Biochemist: This site on a Eurotiomycetes hydroxyisourate hydrolase mixes leucines and aromatic rings with polar side chains and backbone groups. How does a minibinder cover the greasy parts without stranding the polar ones?

The target is: MALESTNSEQLGRITDRLGLYQNQLRGSDSHSSSIPTTSSATAPAATAATMSRDPITCHVLNTLSGTPAANLRVTLTLLSGPDTVQSPLTYTATTDADGRVKNWTPLVGHSATVPAVLSALPTPDSKTNWSVRFEVGPWYEAQGVESFWPEVEVKFTVKGRGREGEEGWRHYHVPVLLGPWNYSTYRGS

The starting binder is: MLKKLTLDEIMEKARELYEEHKDEGIILFFVHFHYDPETDTIIVNIVMDNEDHDLRVLGQYELQ

Predicted complex (target, then binder):
């Protein structure tokens, strides 16, 4: 018989001590990375990889298996922004073998790419609000895992406009540590 | 089958992995404990993310 109260107490003490590691590691100030650092991926020309990604990206790890969450369906939605921005706009993607989404496809009914929307913003400090929605329930169910989450949705604010190299351009990365009973997210860029 | 490690062994692995990767511009490093009700075990992930957004599990174990 599993003594769940005992497991919870042990887990509580462990998470308390390990929370200090997480907080300490967040102190890094430098963000210069536009290039993935997988051992094989570092050999290709960085220029092509950098120029092909959208300014909003995400990356999902499955903490149950310790591997990337590949073939996970994701929806990106522009929720709101300056008066000159049409909203809502919806995009779709599926995570690749590394659990990443680098580019978004406009959903039926519009053709405005994410770079085009951000390029049309009025100022370099323009703010837009977005969400990414991960179809977690069906994804785990296909693997025989019951998920507490039918979906996971993360909302965030993007500040900036333009194309790479222009004033106000920024890259926003949304990593997700996914599990069927817990998840964590943070701003990766 | 995941290797079973004690908490002390897990934390030593995490320390070794941090030192091995610290020059990669770490932005997140932690030990993630996850109860799996299907197996009644605690799965442990040693997780790193860096300035290049190379989020990955550096090691996965079962807590003994």
């Amino acid at each position: 018989m599993a003594l769940e109260s005992t497991n919870s107490e042990q887990l509580g003490r462990i998470t308390d001590r390990l929370g200090l590691y997480q907080n300490q590691l967040r102190g890094s100030d430098s963000h210069s990375s536009s290039i993935p650092t997988t051992s094989s991926a570092t050999a290709p020309a960085a220029t092509a990889a950098t120029m092909s990604r959208d300014p909003i990206t995400c990356h999902v790890l499955n903490t149950l298996s310790g591997t990337p969450a590949a073939n996970l369906r994701v929806t990106l939605t522009l929720l709101s922004g300056p008066d000159t921005v049409q909203s809502p706009l919806t995009y779709t993607a599926t995570t690749d073998a590394d659990g990443r989404v680098k580019n978004w496809t406009p959903l039926v009914g519009h053709s405005a790419t994410v770079p085009a929307v951000l390029s049309a913003l009025p100022t370099p400090d323009s703010k837009t609000n977005w969400s990414v929605r991960f179809e977690v329930g069906p994804w785990y169910e296909a693997q025989g895992v019951e998920s507490f989450w039918p979906e996971v949705e993360v909302k965030f604010t993007v500040k900036g406009r333009g194309r790479e190299g222009e004033e106000g351009w920024r890259h926003y990365h949304v990593p997700v540590l996914l599990g069927p009973w817990n998840y964590s997210t943070y701003r990766g860029s | 089958m995941l290797k079973k490690l004690t908490l002390d062994e897990i934390m030593e692995k995490a320390r070794e992995l941090y030192e091995e990767h610290k020059d990669e511009g770490i932005i997140l490093f932690f030990v993630h404990f996850h109860y799996d009700p299907e197996t009644d075990t605690i799965i442990v992930n040693i997780v790193m993310d860096n300035e290049d957004h190379d989020l990955r599990v550096l090691g996965q174990y079962e807590l003994q």

Structural biologist: We can compare variants, each made from the best design so far and judged against it. All the structures and outcomes here are computed, not measured.

Biochemist: Take the binder swaps Met11→Ile and Asp49→Ser together. Good idea or bad idea for binding?

Structural biologist: Bad idea; predicted binding drops. Met11, in the helix, has no steady target contact, while Asp49 on the second strand hydrogen-bonds to target Tyr186. Serine may be too short to keep that bond, but the variant has no reliable pose, and neither swap can be blamed alone.

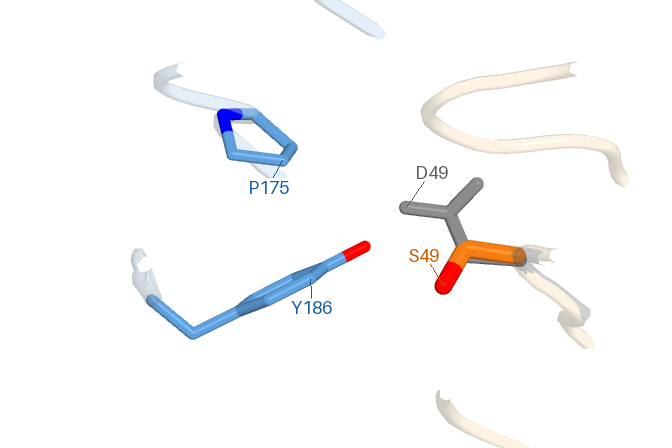
Asp49→Ser near target Pro175 and Tyr186, overlaid on the earlier pose, with the old side chain gray, the new one orange and target residues blue. Each close-up shows one of several predicted models, with close polar atoms joined by dashes; the text goes by what most predictions agree on, which may be fewer bonds.

Biochemist: Is the His32→Trp variant worth pursuing?

Structural biologist: Not for binding, which is predicted to stay about the same. On the first strand, His32 rests against target Thr63. Tryptophan keeps that contact and adds target Leu177, Asn182 and Tyr183 in a shifted pose, yet touching more surface brings no clear benefit.

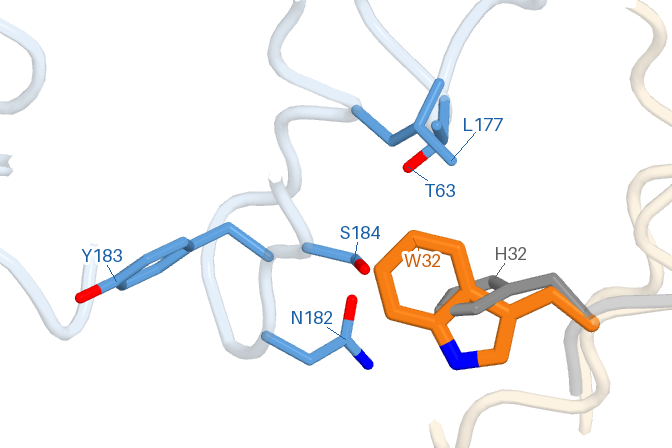
His32→Trp with target Thr63, Leu177, Asn182 and Tyr183.

Biochemist: Does Ile26→Phe with Phe33→Gln push affinity up or down?

Structural biologist: Neither direction, by the prediction. These first-strand residues only graze the target, Ile26 at its Leu25 and Phe33 at its Leu11. After the pose shifts, Phe26 has no consistent partner and Gln33 hydrogen-bonds to target Thr15. Both positions seem peripheral, and the starting design stays.

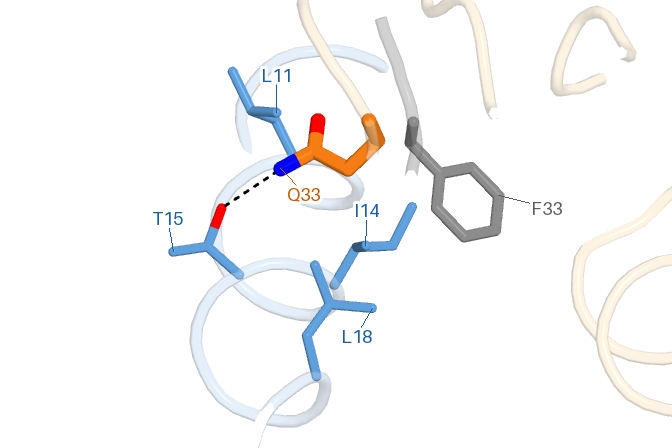
Phe33→Gln with target Leu11, Ile14, Thr15 and Leu18.

Biochemist: Does His34→Leu bind more tightly or more loosely than the best design so far?

Structural biologist: Far more tightly in the model, so it is carried forward. His34, on the first strand, hydrogen-bonds to target Thr63 and lies against target Leu64. Leucine gives up the bond and, as the binder resettles, packs against target Leu64 and Trp181. A nonpolar side chain probably suits those greasy neighbours better than an imidazole does.

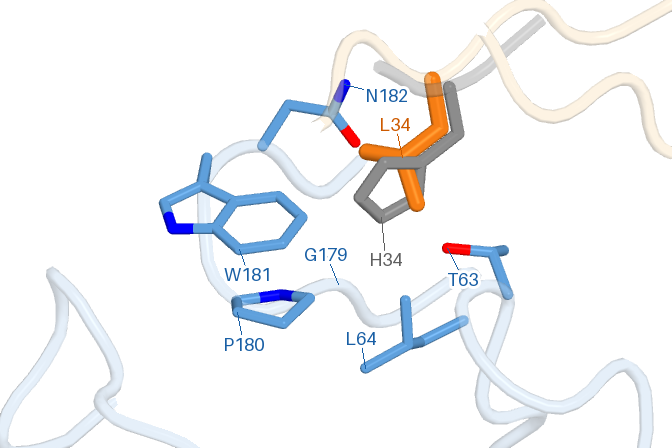
His34→Leu with target Thr63, Leu64, Pro180 and Trp181.

Biochemist: Does binding survive His53→Asp intact?

Structural biologist: No, it is predicted to weaken. This loop histidine contacts target His173 and Ser189, and its backbone hydrogen-bonds to target Arg100. Aspartate keeps all that in a shifted pose, adding a salt bridge to target Arg53 and hydrogen bonds to Ser189. The contacts don't explain the loss, though stripping water from a carboxylate may cost more than the new bonds repay.

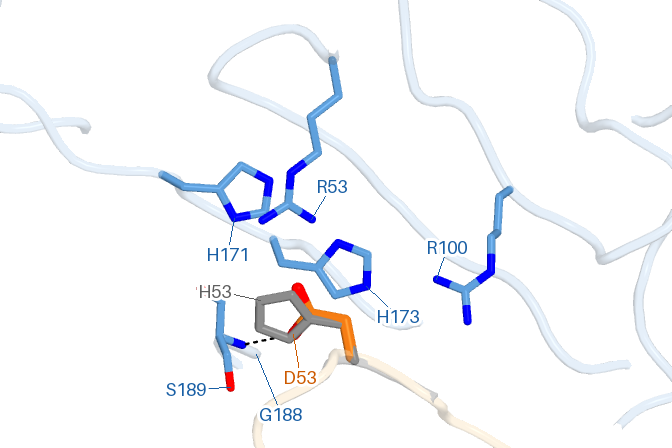
His53→Asp with target Arg53, Arg100, His173 and Ser189.

Biochemist: How does Tyr35→Phe affect the thermodynamic favourability of binding?

Structural biologist: Computed favourability falls sharply. Either ring at this first-strand position merely brushes target Trp181, so direct contacts offer no explanation. The pose moves, and the hydroxyl may help support the binder's own structure, but that is a guess.

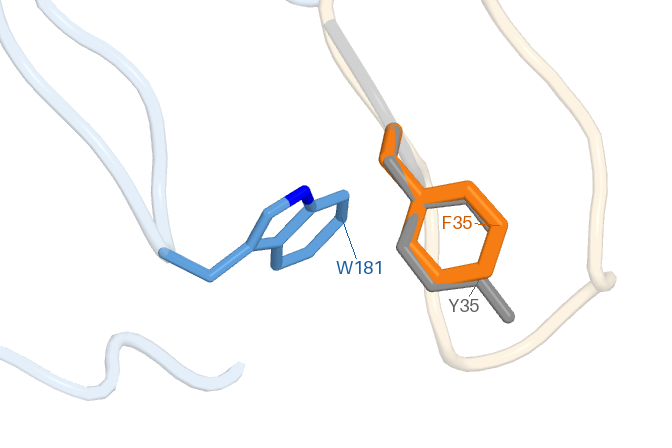
Tyr35→Phe beside target Trp181.

Biochemist: Met48→Tyr plus Leu55→Phe: good idea or bad?

Structural biologist: Neither, really; modelled binding holds steady. Position 48, on the second strand, makes no lasting target contact either way. The loop residue Leu55 sits against target His59, Leu61 and Leu177, and phenylalanine extends that to Pro175, Val176 and Tyr186. As the pose adjusts, binder Val47 gains packing on target Leu177, but binder Asp54 loses its salt bridge to target Arg100. Gains and losses may cancel, and neither swap is kept.

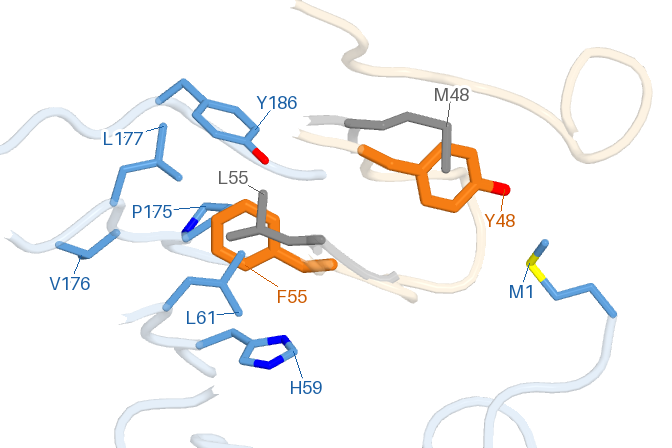
Leu55→Phe and Met48→Tyr with target His59, Leu61, Pro175, Leu177 and Tyr186.

Biochemist: Which way does Gln60→Leu move affinity?

Structural biologist: A long way down, the prediction says. From the third strand, Gln60 hydrogen-bonds to the backbone of target Thr63 and Leu64. A leucine side chain cannot do that, and it ends up against target Ser65 and Gly66 in an altered pose. This stretch of target backbone appears to need a polar partner.

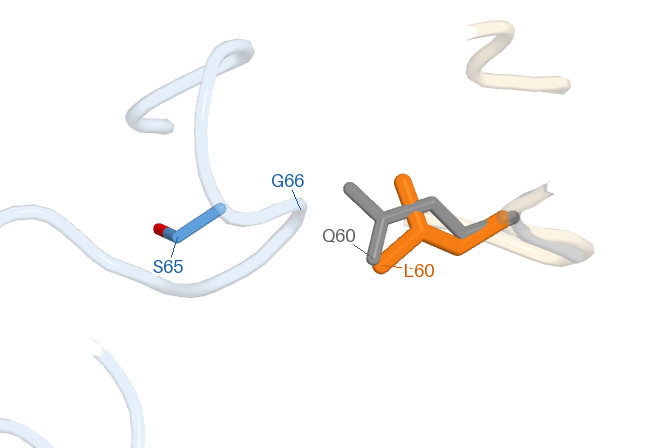
Gln60→Leu with target Ser65 and Gly66.

Biochemist: With Asn45→Ser and Asp49→Glu, is binding tighter or looser?

Structural biologist: It is expected to be much looser. On the second strand, Asn45 touches target Thr63 and hydrogen-bonds to its backbone, while Asp49 both bonds to and packs against target Tyr186. The variant cannot be placed with confidence, so its contacts are unknown. Both swaps stay polar but alter length, suggesting that reach matters for at least one.

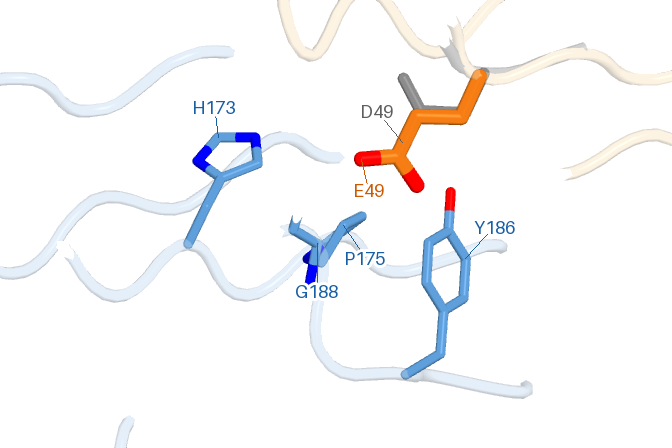
Asp49→Glu overlaid on the earlier pose, with target His173, Pro175, Tyr186 and Gly188.

Biochemist: Does binding come through Asp36→Asn intact?

Structural biologist: Yes, and it improves in the prediction, making this the best design so far. Position 36, on the first strand, leans on target Trp181 before and after, although the pose changes. The side chains are similar in size, so a neutral amide is plausibly easier to hold against the indole than a negative charge is.

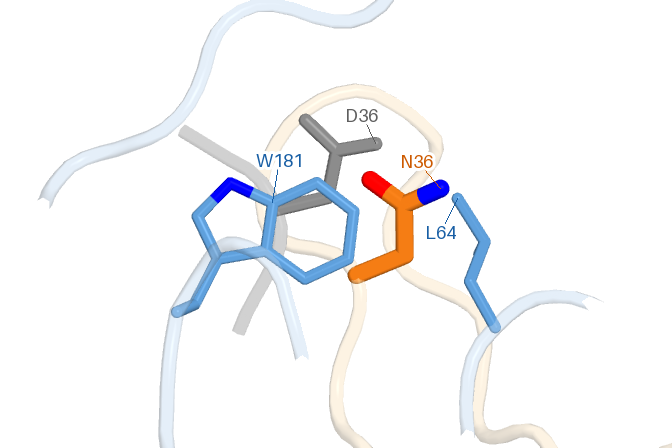
Asp36→Asn with target Leu64 and Trp181.

Biochemist: What do His32→Asp and Val47→Ile do to the favourability of binding?

Structural biologist: It goes up, as computed, and both swaps are carried forward. The binder shifts, and position 32 trades packing on target Thr63 for a hydrogen bond to target Asn182. On the second strand, Val47 scarcely reaches target Leu61 and Leu177, whereas isoleucine, one carbon larger, packs against both. Either change could help, and their contributions can't be separated.

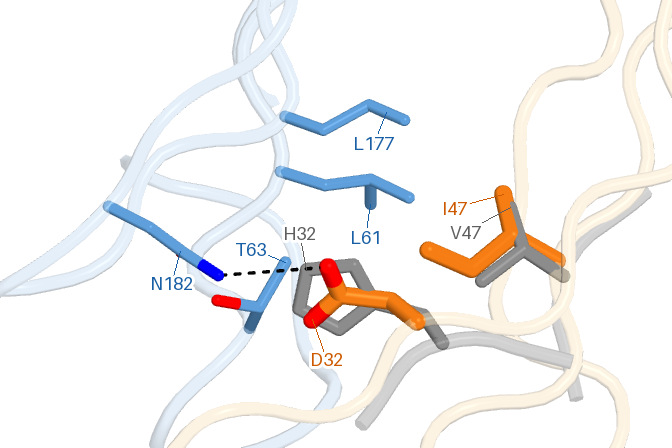
Val47→Ile and His32→Asp with target Leu61, Thr63, Leu177 and Asn182.

Biochemist: Is Pro37→Ile with Val57→Leu a good idea or a bad one?

Structural biologist: A bad one; predicted binding drops steeply. The loop residue Pro37 rests on target Trp181, while isoleucine finds no stable contact. On the third strand, Val57 meets target Leu61 and Gly66, but leucine retains only Gly66. The pose also moves, and binder Asp32 loses its bond to target Asn182. Either swap could be responsible.

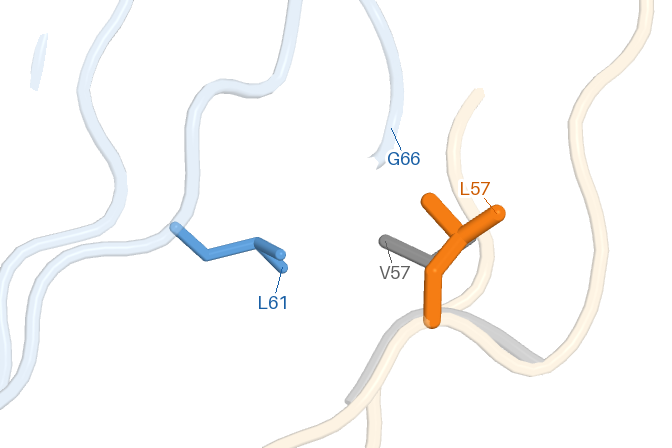
Val57→Leu with target Leu61 and Gly66.

Biochemist: Is Pro37→Leu alone worth pursuing?

Structural biologist: No, it is modelled to bind far worse. Leucine still contacts target Trp181, but the binder repositions, its Asp32 losing the bond to target Asn182 while its Asp54 gains a salt bridge to target Arg100. Proline's rigidity may set the loop's shape in a way that neither leucine nor isoleucine can.

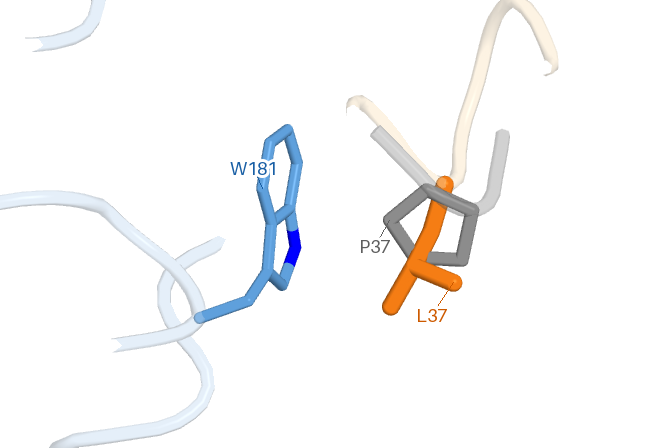
Pro37→Leu beside target Trp181.

Biochemist: Does Leu34→Tyr with Asp49→Lys send affinity up or down?

Structural biologist: Down, by a large predicted margin. Leu34 nestles against target Leu64, Pro180 and Trp181, and Asp49 holds target Tyr186 through packing and a hydrogen bond. The variant's pose is too uncertain to show what replaces them. Tyrosine might crowd the leucine's space, and lysine is longer than aspartate and opposite in charge. All three variants that change Asp49 fare worse, though each carries another swap too.

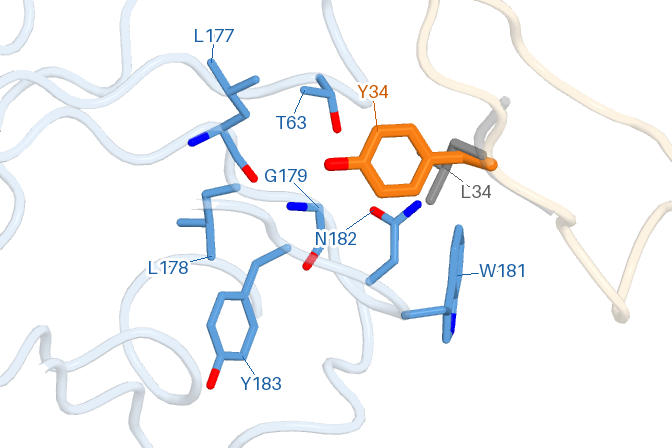
Leu34→Tyr overlaid on the earlier pose, with target Thr63, Leu177, Trp181 and Asn182.

Biochemist: Does Leu55→His bind more tightly or more loosely than the best design so far?

Structural biologist: Far more loosely, by the prediction. Histidine keeps the loop leucine's contacts with target His59, Leu61 and Leu177 and adds Pro175, but the pose shifts and binder Asp32 again loses target Asn182. Since phenylalanine is tolerated here in the earlier double swap, polarity is a likelier problem than ring size.

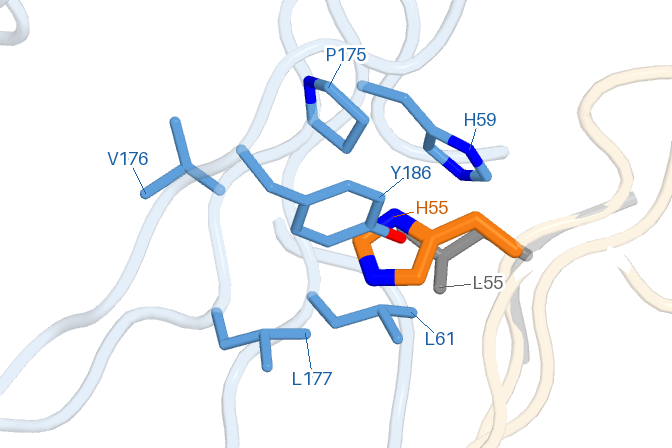
Leu55→His with target His59, Leu61, Pro175 and Leu177.

Biochemist: Which design ranks highest overall?

Structural biologist: The one carrying His32→Asp, His34→Leu, Asp36→Asn and Val47→Ile. It is predicted to bind far better than the start, with a confidently modelled interface, although binder Glu38 sits close to the like-charged target Glu146.

Its sequence is: MLKKLTLDEIMEKARELYEEHKDEGIILFFVDFLYNPETDTIIVNIIMDNEDHDLRVLGQYELQ

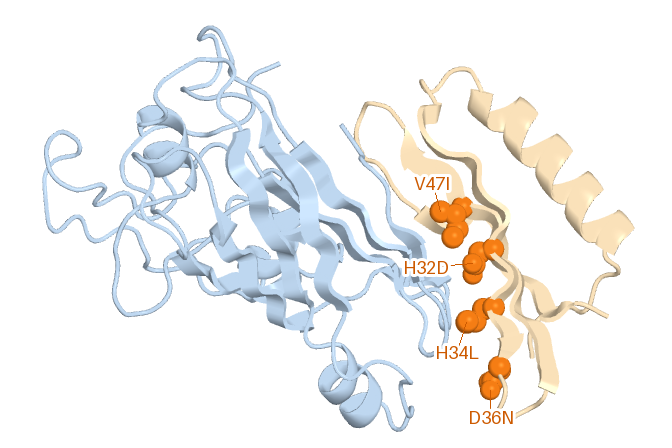
The whole final complex, with the target pale blue, the binder pale orange and the side chains that differ from the start as orange spheres.

Biochemist: So what does this target want from a binder?

Structural biologist: The predictions favour nonpolar side chains over two greasy patches. Binder Leu34 covers target Leu64, Pro180 and Trp181, with a neutral Asn36 and a rigid Pro37 from the binder against the same tryptophan. Binder Phe30, Ile47, Leu55 and Val57 share the patch around target Leu61 and Leu177.

Around that packing, they favour polar groups of suitable reach: binder Asn45 and Gln60 for the target backbone at Thr63 and Leu64, binder Asp49 for target Tyr186, and binder Asp32 for target Asn182. Of those four, only Gln60 has a single swap supporting its role.

They also favour keeping binder Tyr35 and His53, for reasons the contacts leave unclear. They argue against histidine at 34 or 55, a negative charge at 36 or 53, and leucine at 37 or 60. Extra contacts alone are a poor guide, since several variants gain them with no rise in predicted binding.